Side-chain replacements in a nanobody designed against superoxide dismutase

The target is a superoxide dismutase from Elasmobranchii, the sharks and rays, possibly a single domain of the protein: MEIKAVCVLKDQHDVYPYVHDLSDPISGVNGVVVFESQANGQVLIKGTFTGLTRGKHGLHVCTFGNLFNGYHSVGPHFNPRKRIHGGQQDNERHVGDLGNVEANEDGVAEFQIEDQLISLSGIESIIGRAMVIQAEEDDLGKGENEESLSTGNAITGLAWGVIGIADVTAN

The starting binder is a nanobody (VHH) of 116 residues: QVQLQESGGGLVQAGGSLRLSCAASGNISDIYRMGWYRQAPGKEREFVAGITDIGPRYADSVKGRFTISRDNAKNTVYLQMNSLKPEDTAVYYCAAFDTVEGKLYWGQGTQVTVSS

The predicted pose of the binder on its target:
């Protein structure tokens, strides 16, 4: 059965009157990420971001879809299998670890990934969880500090959104 | 408290081989990952290789030349370094990651020098 999901990522500063860190800059980053379950058991992930600085930016699925305090309430990288942080191509990674996307000189990143660990169904489904795109490059667990093995030293959220069930009609 | 002791470093000609060992002792029950980092003069410490229960992982610069393995009965991790190059010259540090505390433990390091 084919399942589709979509995440619209924005810098959402309209959660008020909550205590929010007003020192966080407005990023101007927007994105859309589409997920499609495949017959081979993988998930096809396709996305586009605009407003990024040129270079690599960490992208991950978070434990919670709780945007009560923006990206500060989404929890850690989704890690139901209790592994350490890695890159998307690594066997040792969080389920939510999707590596980096790369923005060109115009601040646009377009990407397509086939992933074997995320799922759109069952107990480890990512539907209803959040995604965040980060200001920093994810070091893919190769850094020299403890943070590398949890966040990849990519910790500043630029845009975020909840992964929702999408209809199966072609857009 | 985790203690890590490296051995096996030394001087070797380019193209040669060395085998590093790192023995872990102390409160090692929560150590999930063991591995190796290295630091060349004037550079930051960089990842070389790591191993967990689901297998090994390597930096791109050493893939195909270095092999990490683990002897759980001896609580020891090894790094077999083949086809050594002068750019592999560094102090090699053993590292162990405790997933419960979220803490990296480090050995004192062992010098590897690869002459041309």
């Amino acid at each position: 059965m084919e399942i589709k999901a979509v995440c619209v990522l924005k810098d959402q500063h309209d959660v008020y009157p909550y205590v929010h860190d007003l020192s966080d800059p407005i990023s101007g980053v927007n994105g859309v990420v589409v997920f499609e379950s495949q017959a081979n058991g993988q998930v096809l992930i396709k996305g586009t971001f605009t407003g990024l600085t040129r270079g690599k930016h960490g992208l991950h699925v978070c434990t919670f879809g709780n945007l009560f305090n923006g990206y500060h309430s989404v929890g850690p990288h989704f890690n139901p299998r209790k592994r350490i942080h890695g890159g998307q191509q690594d066997n040792e990674r969080h389920v939510g670890d999707l590596g980096n996307v790369e923005a060109n000189e115009d601040g646009v990143a377009e990407f397509q990934i086939e992933d074997q660990l995320i799922s759109l169904s069952g107990i480890e489904s990512i539907i209803g969880r959040a995604m965040v795109i980060q200001a920093e490059e994810d070091d893919l667990g190769k850094g020299e500090n403890e943070e590398s093995l949890s966040t990849g030293n990519a910790i500043t959220g630029l845009a975020w959104g909840v992964i929702g069930i999408a209809d199966v009609t072609a857009n | 408290q985790v203690q890590l002791q490296e051995s096996g470093g030394g001087l070797v000609q380019a193209g040669g081989s060395l085998r590093l060992s790192c023995a872990a002792s102390g409160n090692i029950s929560d150590i999930y990952r063991m591995g190796w980092y290295r630091q060349a003069p004037g550079k930051e410490r960089e990842f070389v290789a790591g191993i967990t229960d689901i297998g090994p992982r390597y930096a791109d610069s050493v893939k195909g030349r270095f092999t990490i393995s683990r002897d759980n009965a001896k609580n020891t991790v090894y790094l077999q370094m083949n086809s050594l190059k002068p750019e592999d010259t560094a102090v090699y540090y053993c590292a162990a990651f405790d997933t419960v505390e979220g803490k990296l433990y480090w050995g004192q390091g062992t010098q590897v020098t690869v002459s041309s």

The site spans target loop residues N79, K82, R83, I84, N91, E92 and G141 through E144, along with helical E146, L149 and S150. Numbering runs sequentially along each chain, not by an antibody scheme. All structures here are models, and every effect on binding is predicted from them rather than measured.

At the outset, binder Y32 in CDR1 and T52 in CDR2 hydrogen bond to target E92, while binder R33 and F97 rest on target I84. Binder R57 and L104 and part of the framework meet the stretch from target L140 to E146. Each mutant is compared with the parent sequence, meaning the best design so far, and replacements always refer to the binder.

T52->V + D53->E + R57->L + L104->T, when placed in the parent sequence, shifts predicted binding very unfavorably. The mutant has no reliable pose, so only the old contacts can guide us. Valine lacks the hydroxyl that T52 offers target E92, and leucine cannot reproduce the salt bridge from R57 to target D90. Either loss could matter, as could the other replacements.

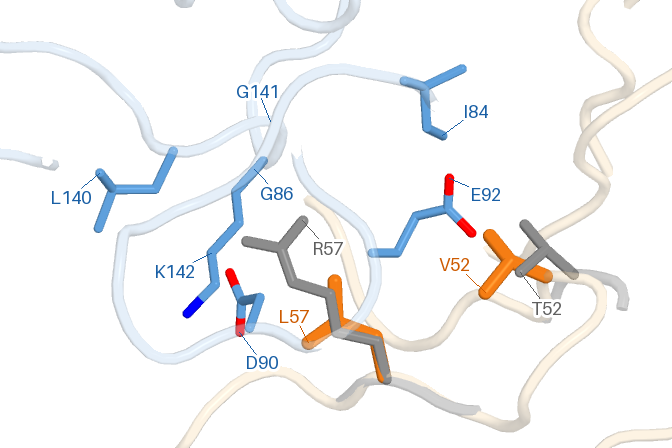
R57->L and T52->V overlaid on the parent's pose near target D90, E92 and K142, with old side chains gray, new ones orange and target residues blue. Dashes in these pictures mark polar contacts in a single prediction; only those that persist from model to model count as bonds in the text.

Predicted binding by the Y32->S + T52->I + I54->V + R57->N mutant trails far behind that of the parent sequence. The model cannot place it with confidence. In the parent, binder Y32, T52 and I54 all crowd around target E92. Serine is much shorter than tyrosine and isoleucine has no hydroxyl, so this cluster plausibly comes apart.

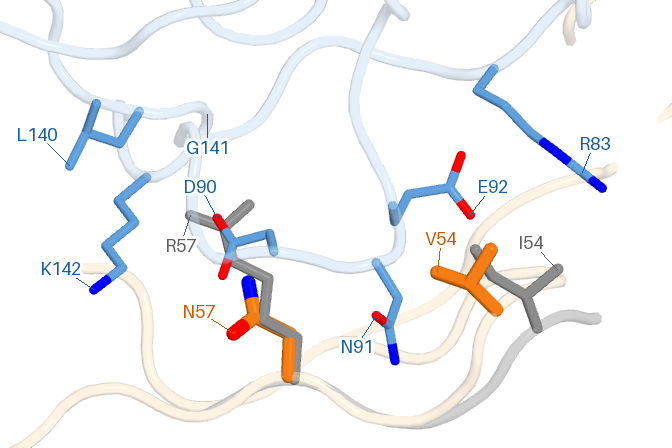
R57->N and I54->V overlaid on the parent's pose near target R83, D90 and E92.

The binder is changed by R33->Y. What follows for predicted binding is a large enhancement. Arginine at this CDR1 position touches only target I84, whereas tyrosine lies against both I84 and L149. An aromatic ring probably suits this hydrophobic pair better than a charged group does. Elsewhere, binder R45 gains a salt bridge to target E144, and binder E44 no longer sits near that like charge, though binder Y37 loses its hydrogen bond to target G143. Y33 is carried forward.

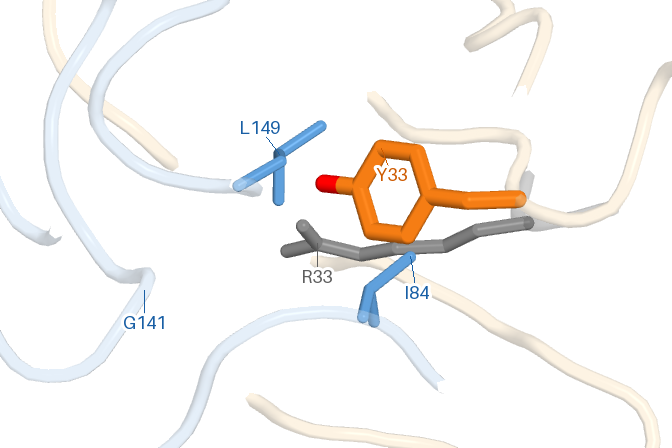
R33->Y with target I84, G141 and L149.

I'd call T52->N + D53->W + G102->N + L104->G a heavy loser for predicted binding. No dependable pose emerges. Binder D53 and G102 have little contact to give up, but T52 engages target I84 and E92, and L104 in CDR3 covers target N145, E146 and L149. Glycine would leave that surface bare, which is one possible cause.

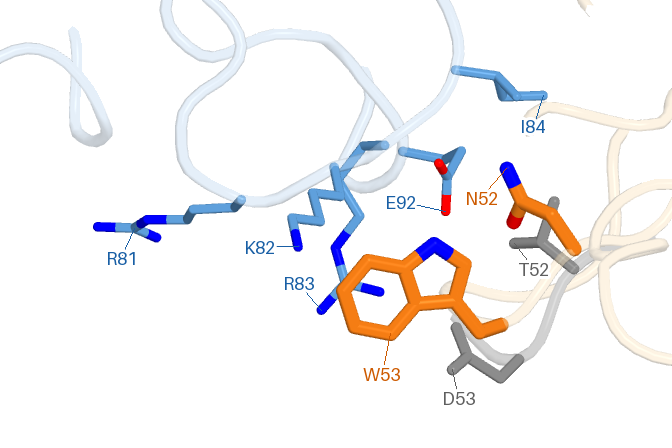
T52->N and D53->W overlaid on the parent's pose near target R83, I84 and E92.

Placing I54->L + R57->M + Y58->M + G102->R in the parent sequence shifts predicted binding unfavorably. Binder R57 now hydrogen bonds to the target backbone at H85, E92 and G141, while methionine merely leans on E92. Binder L54 loses touch with target N91, and positions 58 and 102 only graze the target before and after. The missing hydrogen bonds are a reasonable suspect, though not an isolated one.

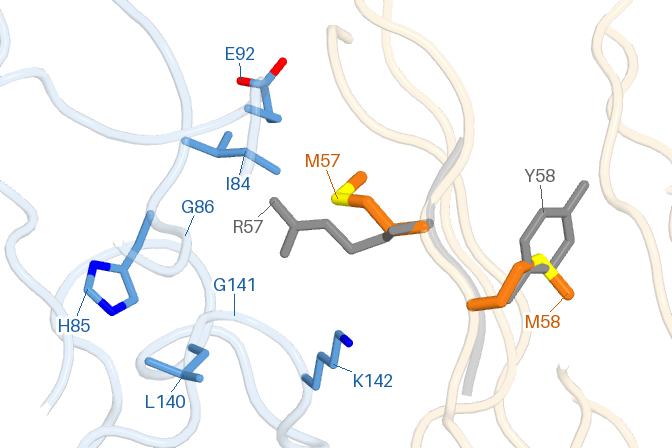
R57->M and Y58->M with target H85, E92, G141 and K142.

Computed binding by the Y32->F + T52->S + I54->F + L104->F mutant falls far short of the parent's, and its placement is uncertain. Phenylalanine keeps the ring of binder Y32 but drops the hydroxyl that can bond to target R83 and E92. Serine keeps the hydroxyl of binder T52 but drops a methyl group. Such small losses may add up, or the new rings at 54 and 104 may fit poorly.

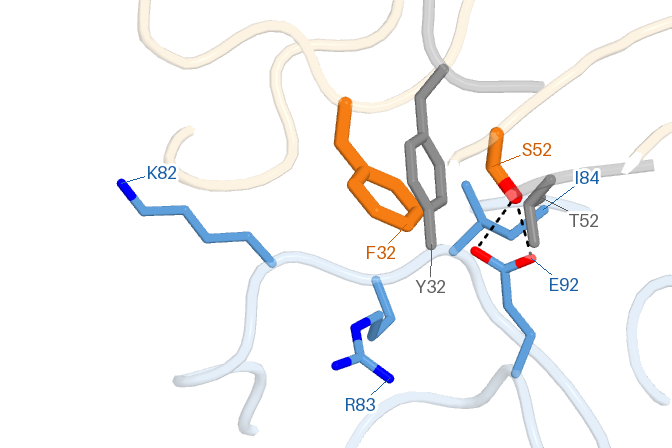
Y32->F and T52->S overlaid on the parent's pose near target R83, I84 and E92.

The binder is changed by I54->L + F97->Y + T99->V + L104->M. The predicted result is enhancement. In CDR3, Y97 keeps the hold that phenylalanine has on target I84 and L149. T99 hardly reaches target I84, but V99 settles against target K82, as does binder V100; a lysine's hydrocarbon stem can make a good partner for valine. Binder M104 retains target E146 and L149 while losing N145 and a backbone hydrogen bond, and binder L54 lets go of target R83. No replacement can take sole credit, and all are carried forward.

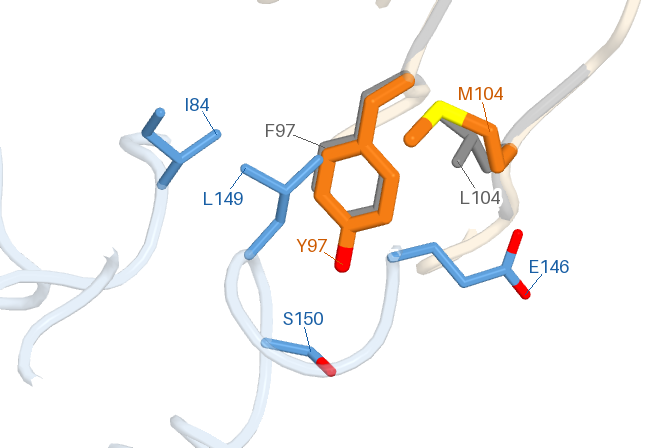
L104->M and F97->Y with target I84, E146 and L149, the old binder overlaid on the new pose.

I'd call P56->T neutral for predicted binding. Neither proline nor threonine at this CDR2 position makes lasting contact with the target. Small gains nearby, such as binder L54 touching target R83, bring no clear benefit, and the parent sequence stays as it is.

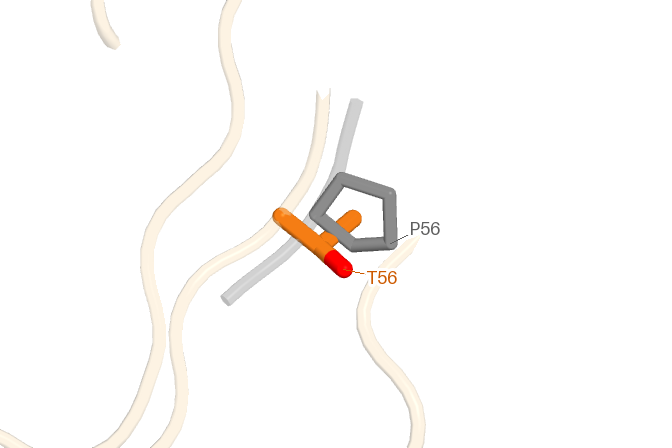
P56->T, with no target residue close enough to be drawn.

D30->G + Y32->F + Y33->S + R57->K, introduced into the parent sequence, moves predicted binding sharply in the unfavorable direction. There is no trustworthy pose to inspect. Serine removes the ring that binder Y33 lays over target I84 and L149, and F32 cannot hydrogen bond to target E92. Lysine preserves the charge at 57, but not the shape of the arginine that bonds to target G141.

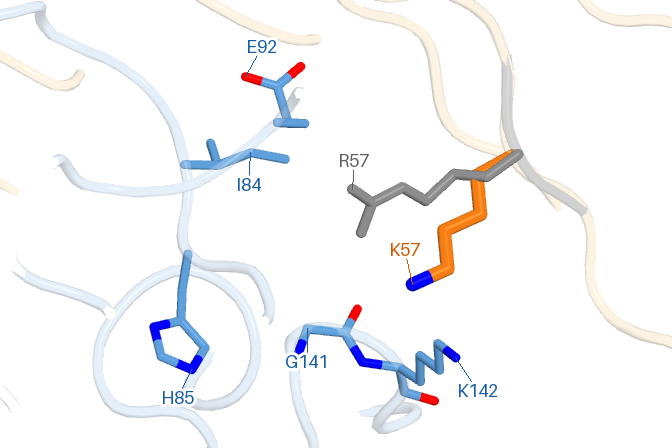
R57->K overlaid on the parent's pose near target H85, E92 and G141.

Modelled binding by the G55->L mutant trails that of the parent sequence. Neither residue at this CDR2 position holds a steady contact with the target. Binder E46 moves away from the like charge of target E144, which should if anything help, so the contacts do not explain the result.

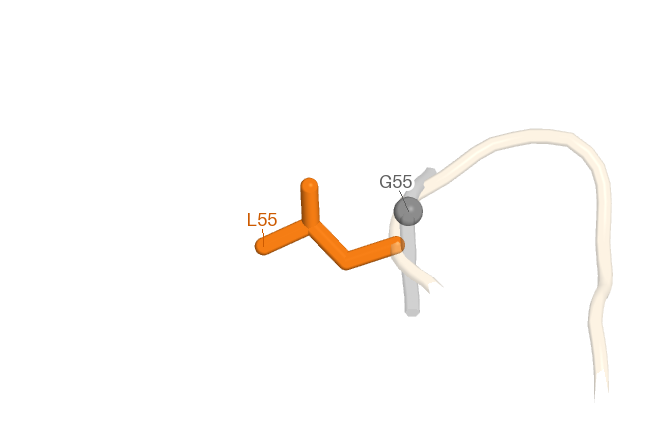
G55->L, with no target residue near enough to appear.

The binder is changed by T52->Y + V99->Y + V100->M + M104->Y. What follows is severe impairment of predicted binding, with no settled pose. Every replacement enlarges a side chain already touching the target: T52 at target I84 and E92, the valines at target K82, and M104 at target E146 and L149. Crowding is a plausible explanation.

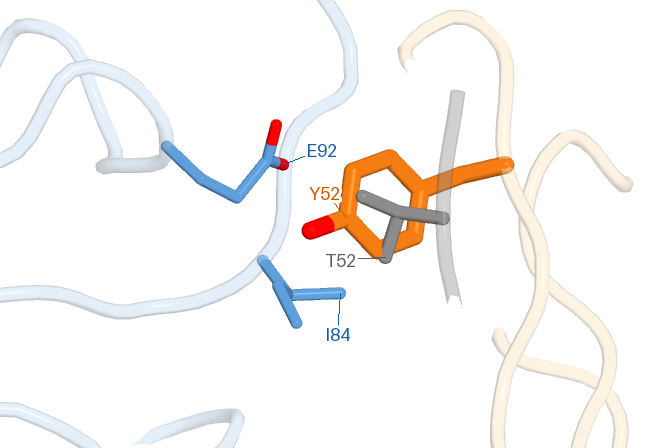
T52->Y with target I84 and E92.

I'd call Y97->D a major loser for predicted binding. The model finds no convincing pose, and here a single replacement is responsible. Both phenylalanine and tyrosine at this position cover target I84 and L149. Aspartate is short and charged, so it likely loses that packing and sets a carboxylate beside a hydrophobic surface.

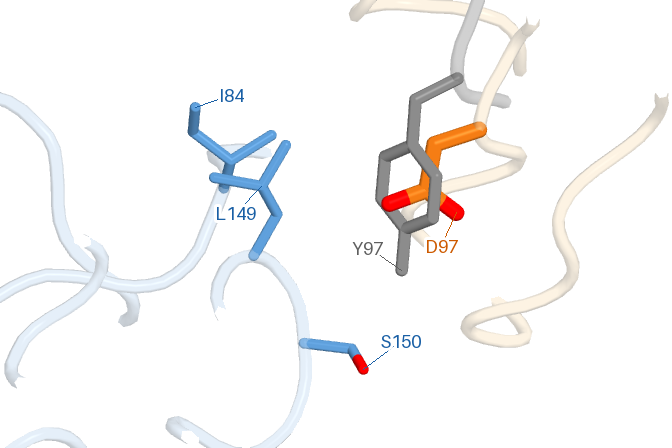
Y97->D with target I84, L149 and S150.

G55->L + P56->T + E101->L, when placed in the parent sequence, favorably shifts predicted binding. This time binder L55 reaches target E92, although T56 and L101 have no persistent target contact. Binder R57 gains packing and a backbone hydrogen bond at target K142, while binder L54 loses target N91. Since L55 alone is predicted to hurt, its companions may alter how the loops sit. The whole set is carried forward.

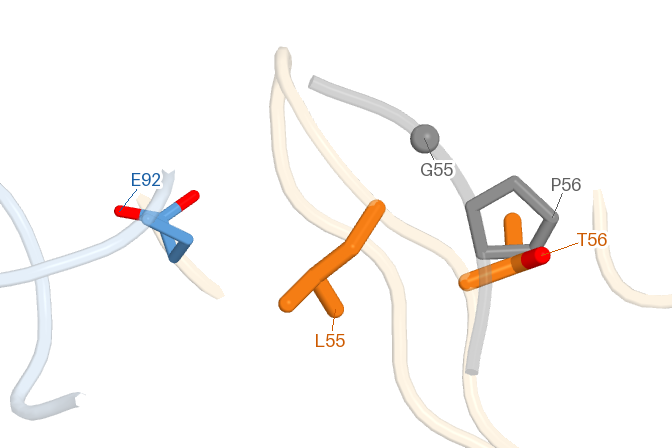
G55->L and P56->T with target E92.

Predicted binding by the L55->G mutant lags behind that of the new parent sequence. Glycine gives up the contact with target E92, binder R57 loses its hold on target K142, and binder D30 loses a salt bridge to target K82. This reversion shows that leucine contributes when T56 and L101 are present. The same residue can thus be a cost in one background and a benefit in another.

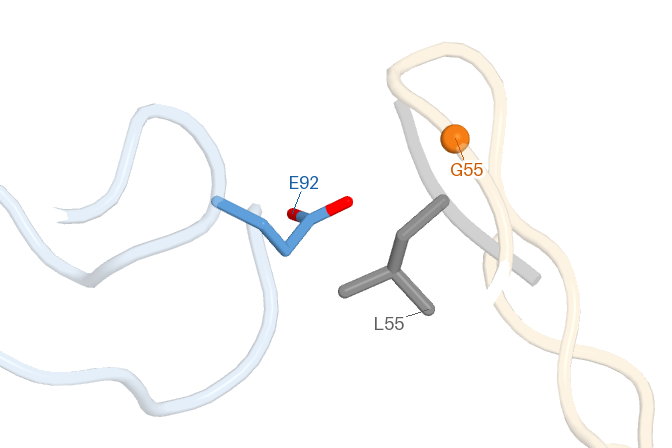
L55->G with target E92.

The binder is changed by V99->G. The computed consequence is a large impairment of binding. Valine rests on target K82, whereas glycine only brushes target N79, and binder Y32 also loses contact with target I84. The valine seems to supply packing of its own and may also steady the surrounding loops.

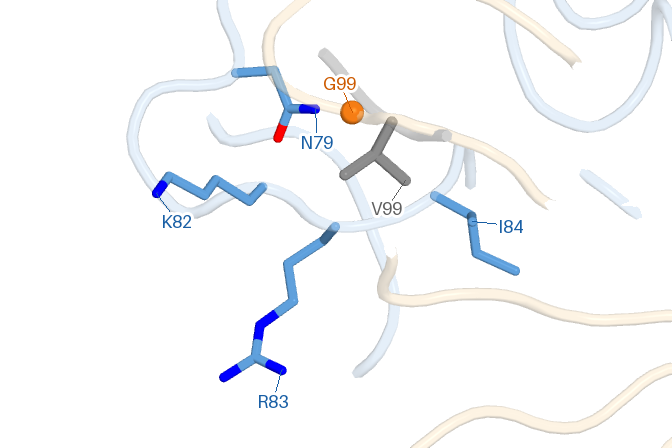
V99->G with target N79, K82 and I84.

I'd call Y32->W + A59->K + V99->E + M104->N a loser for predicted binding, by a wide margin. Its pose is too uncertain to read. Tryptophan changes the size and bonding geometry of binder Y32 beside target E92, and polar residues replace the hydrophobic V99 and M104. Glutamate at 99 might seem a natural partner for target K82, but any such attraction fails to rescue this combination.

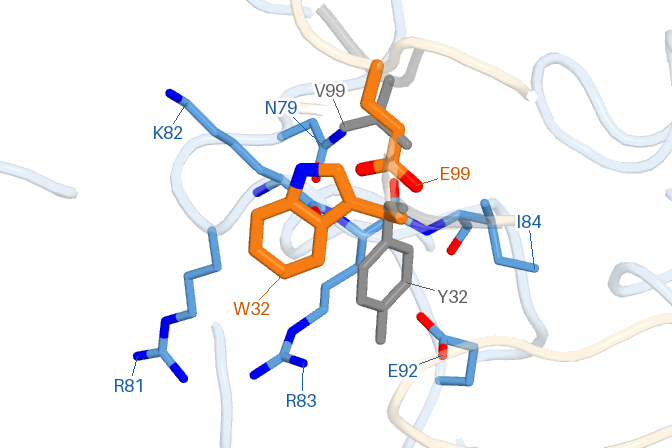
Y32->W and V99->E overlaid on the parent's pose near target K82, R83 and E92.

Putting L55->K + R57->H + V100->W + M104->V into the parent sequence shifts predicted binding very unfavorably, and no firm pose is found. Binder R57 here hydrogen bonds along the target backbone from G141 to G143, a span that the shorter histidine is unlikely to match. The other replacements disturb packing at target E92, K82 and L149, so the blame cannot be assigned.

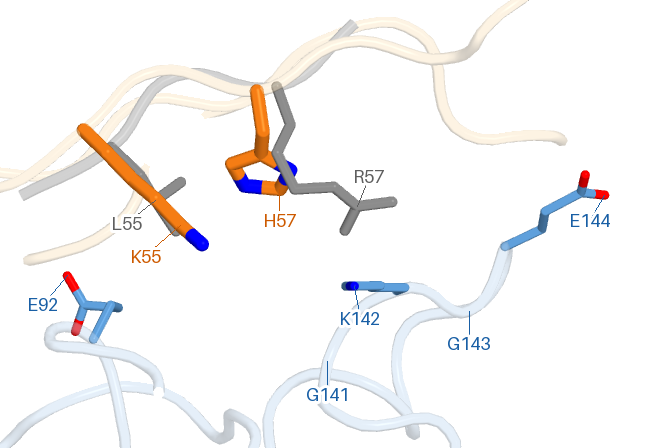
R57->H and L55->K with target E92 and G141 through E144.

Predicted binding by the L55->W mutant trails that of the parent sequence. Tryptophan keeps the contact with target E92 and adds target I84, so lost contacts do not account for the decline. With glycine also ranking lower in this background, the position appears to prefer a medium-sized side chain.

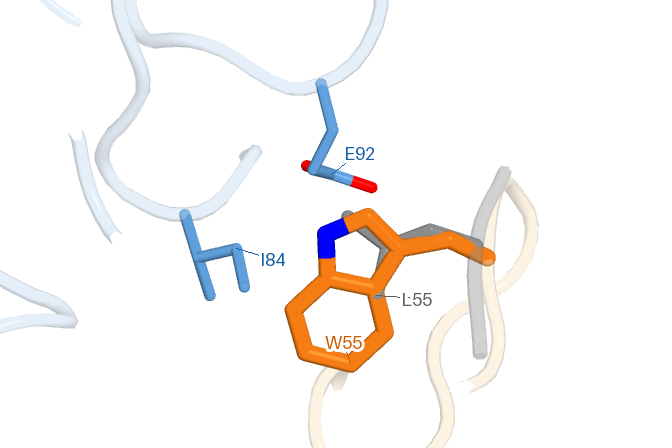
L55->W with target I84 and E92.

The best design overall carries R33->Y + I54->L + G55->L + P56->T + F97->Y + T99->V + E101->L + L104->M. It has a confidently modelled interface and is predicted to bind far better than the starting nanobody.

Its sequence is: QVQLQESGGGLVQAGGSLRLSCAASGNISDIYYMGWYRQAPGKEREFVAGITDLLTRYADSVKGRFTISRDNAKNTVYLQMNSLKPEDTAVYYCAAYDVVLGKMYWGQGTQVTVSS

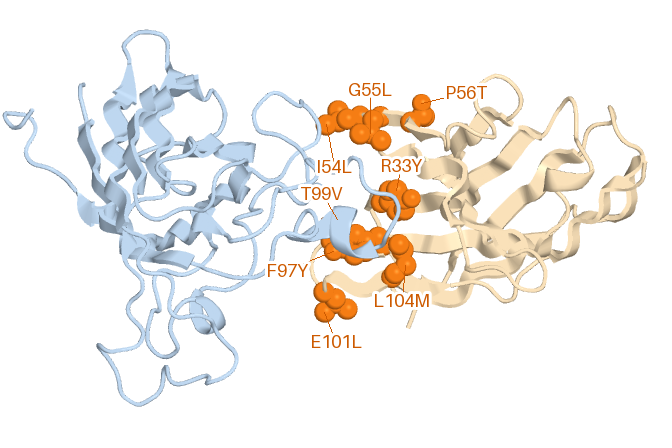
The whole final complex, with the target pale blue, the binder pale orange and side chains that differ from the start shown as orange spheres.

For this target, the predictions most clearly favor aromatic rings at binder positions 33 and 97, covering target I84 and L149, and a compact hydrophobic residue such as valine at 99, against target K82. Each preference is supported by a single replacement. Leucine at 55, against target E92, is favored too, but only in the company of T56 and L101.

The evidence is less direct for other positions, which change only in groups. The best models keep the hydroxyls of binder Y32 and T52 for target E92, and the long donor side chain of binder R57 for the target backbone at G141 to G143. They also place binder L54 on target R83 and E92, binder D30 and V100 at target K82, and binder M104 on target E146 and L149. The predictions argue against a charged residue on the hydrophobic patch, glycine at 99, tryptophan at 55, and replacing several established contact residues at once with side chains of very different size or polarity.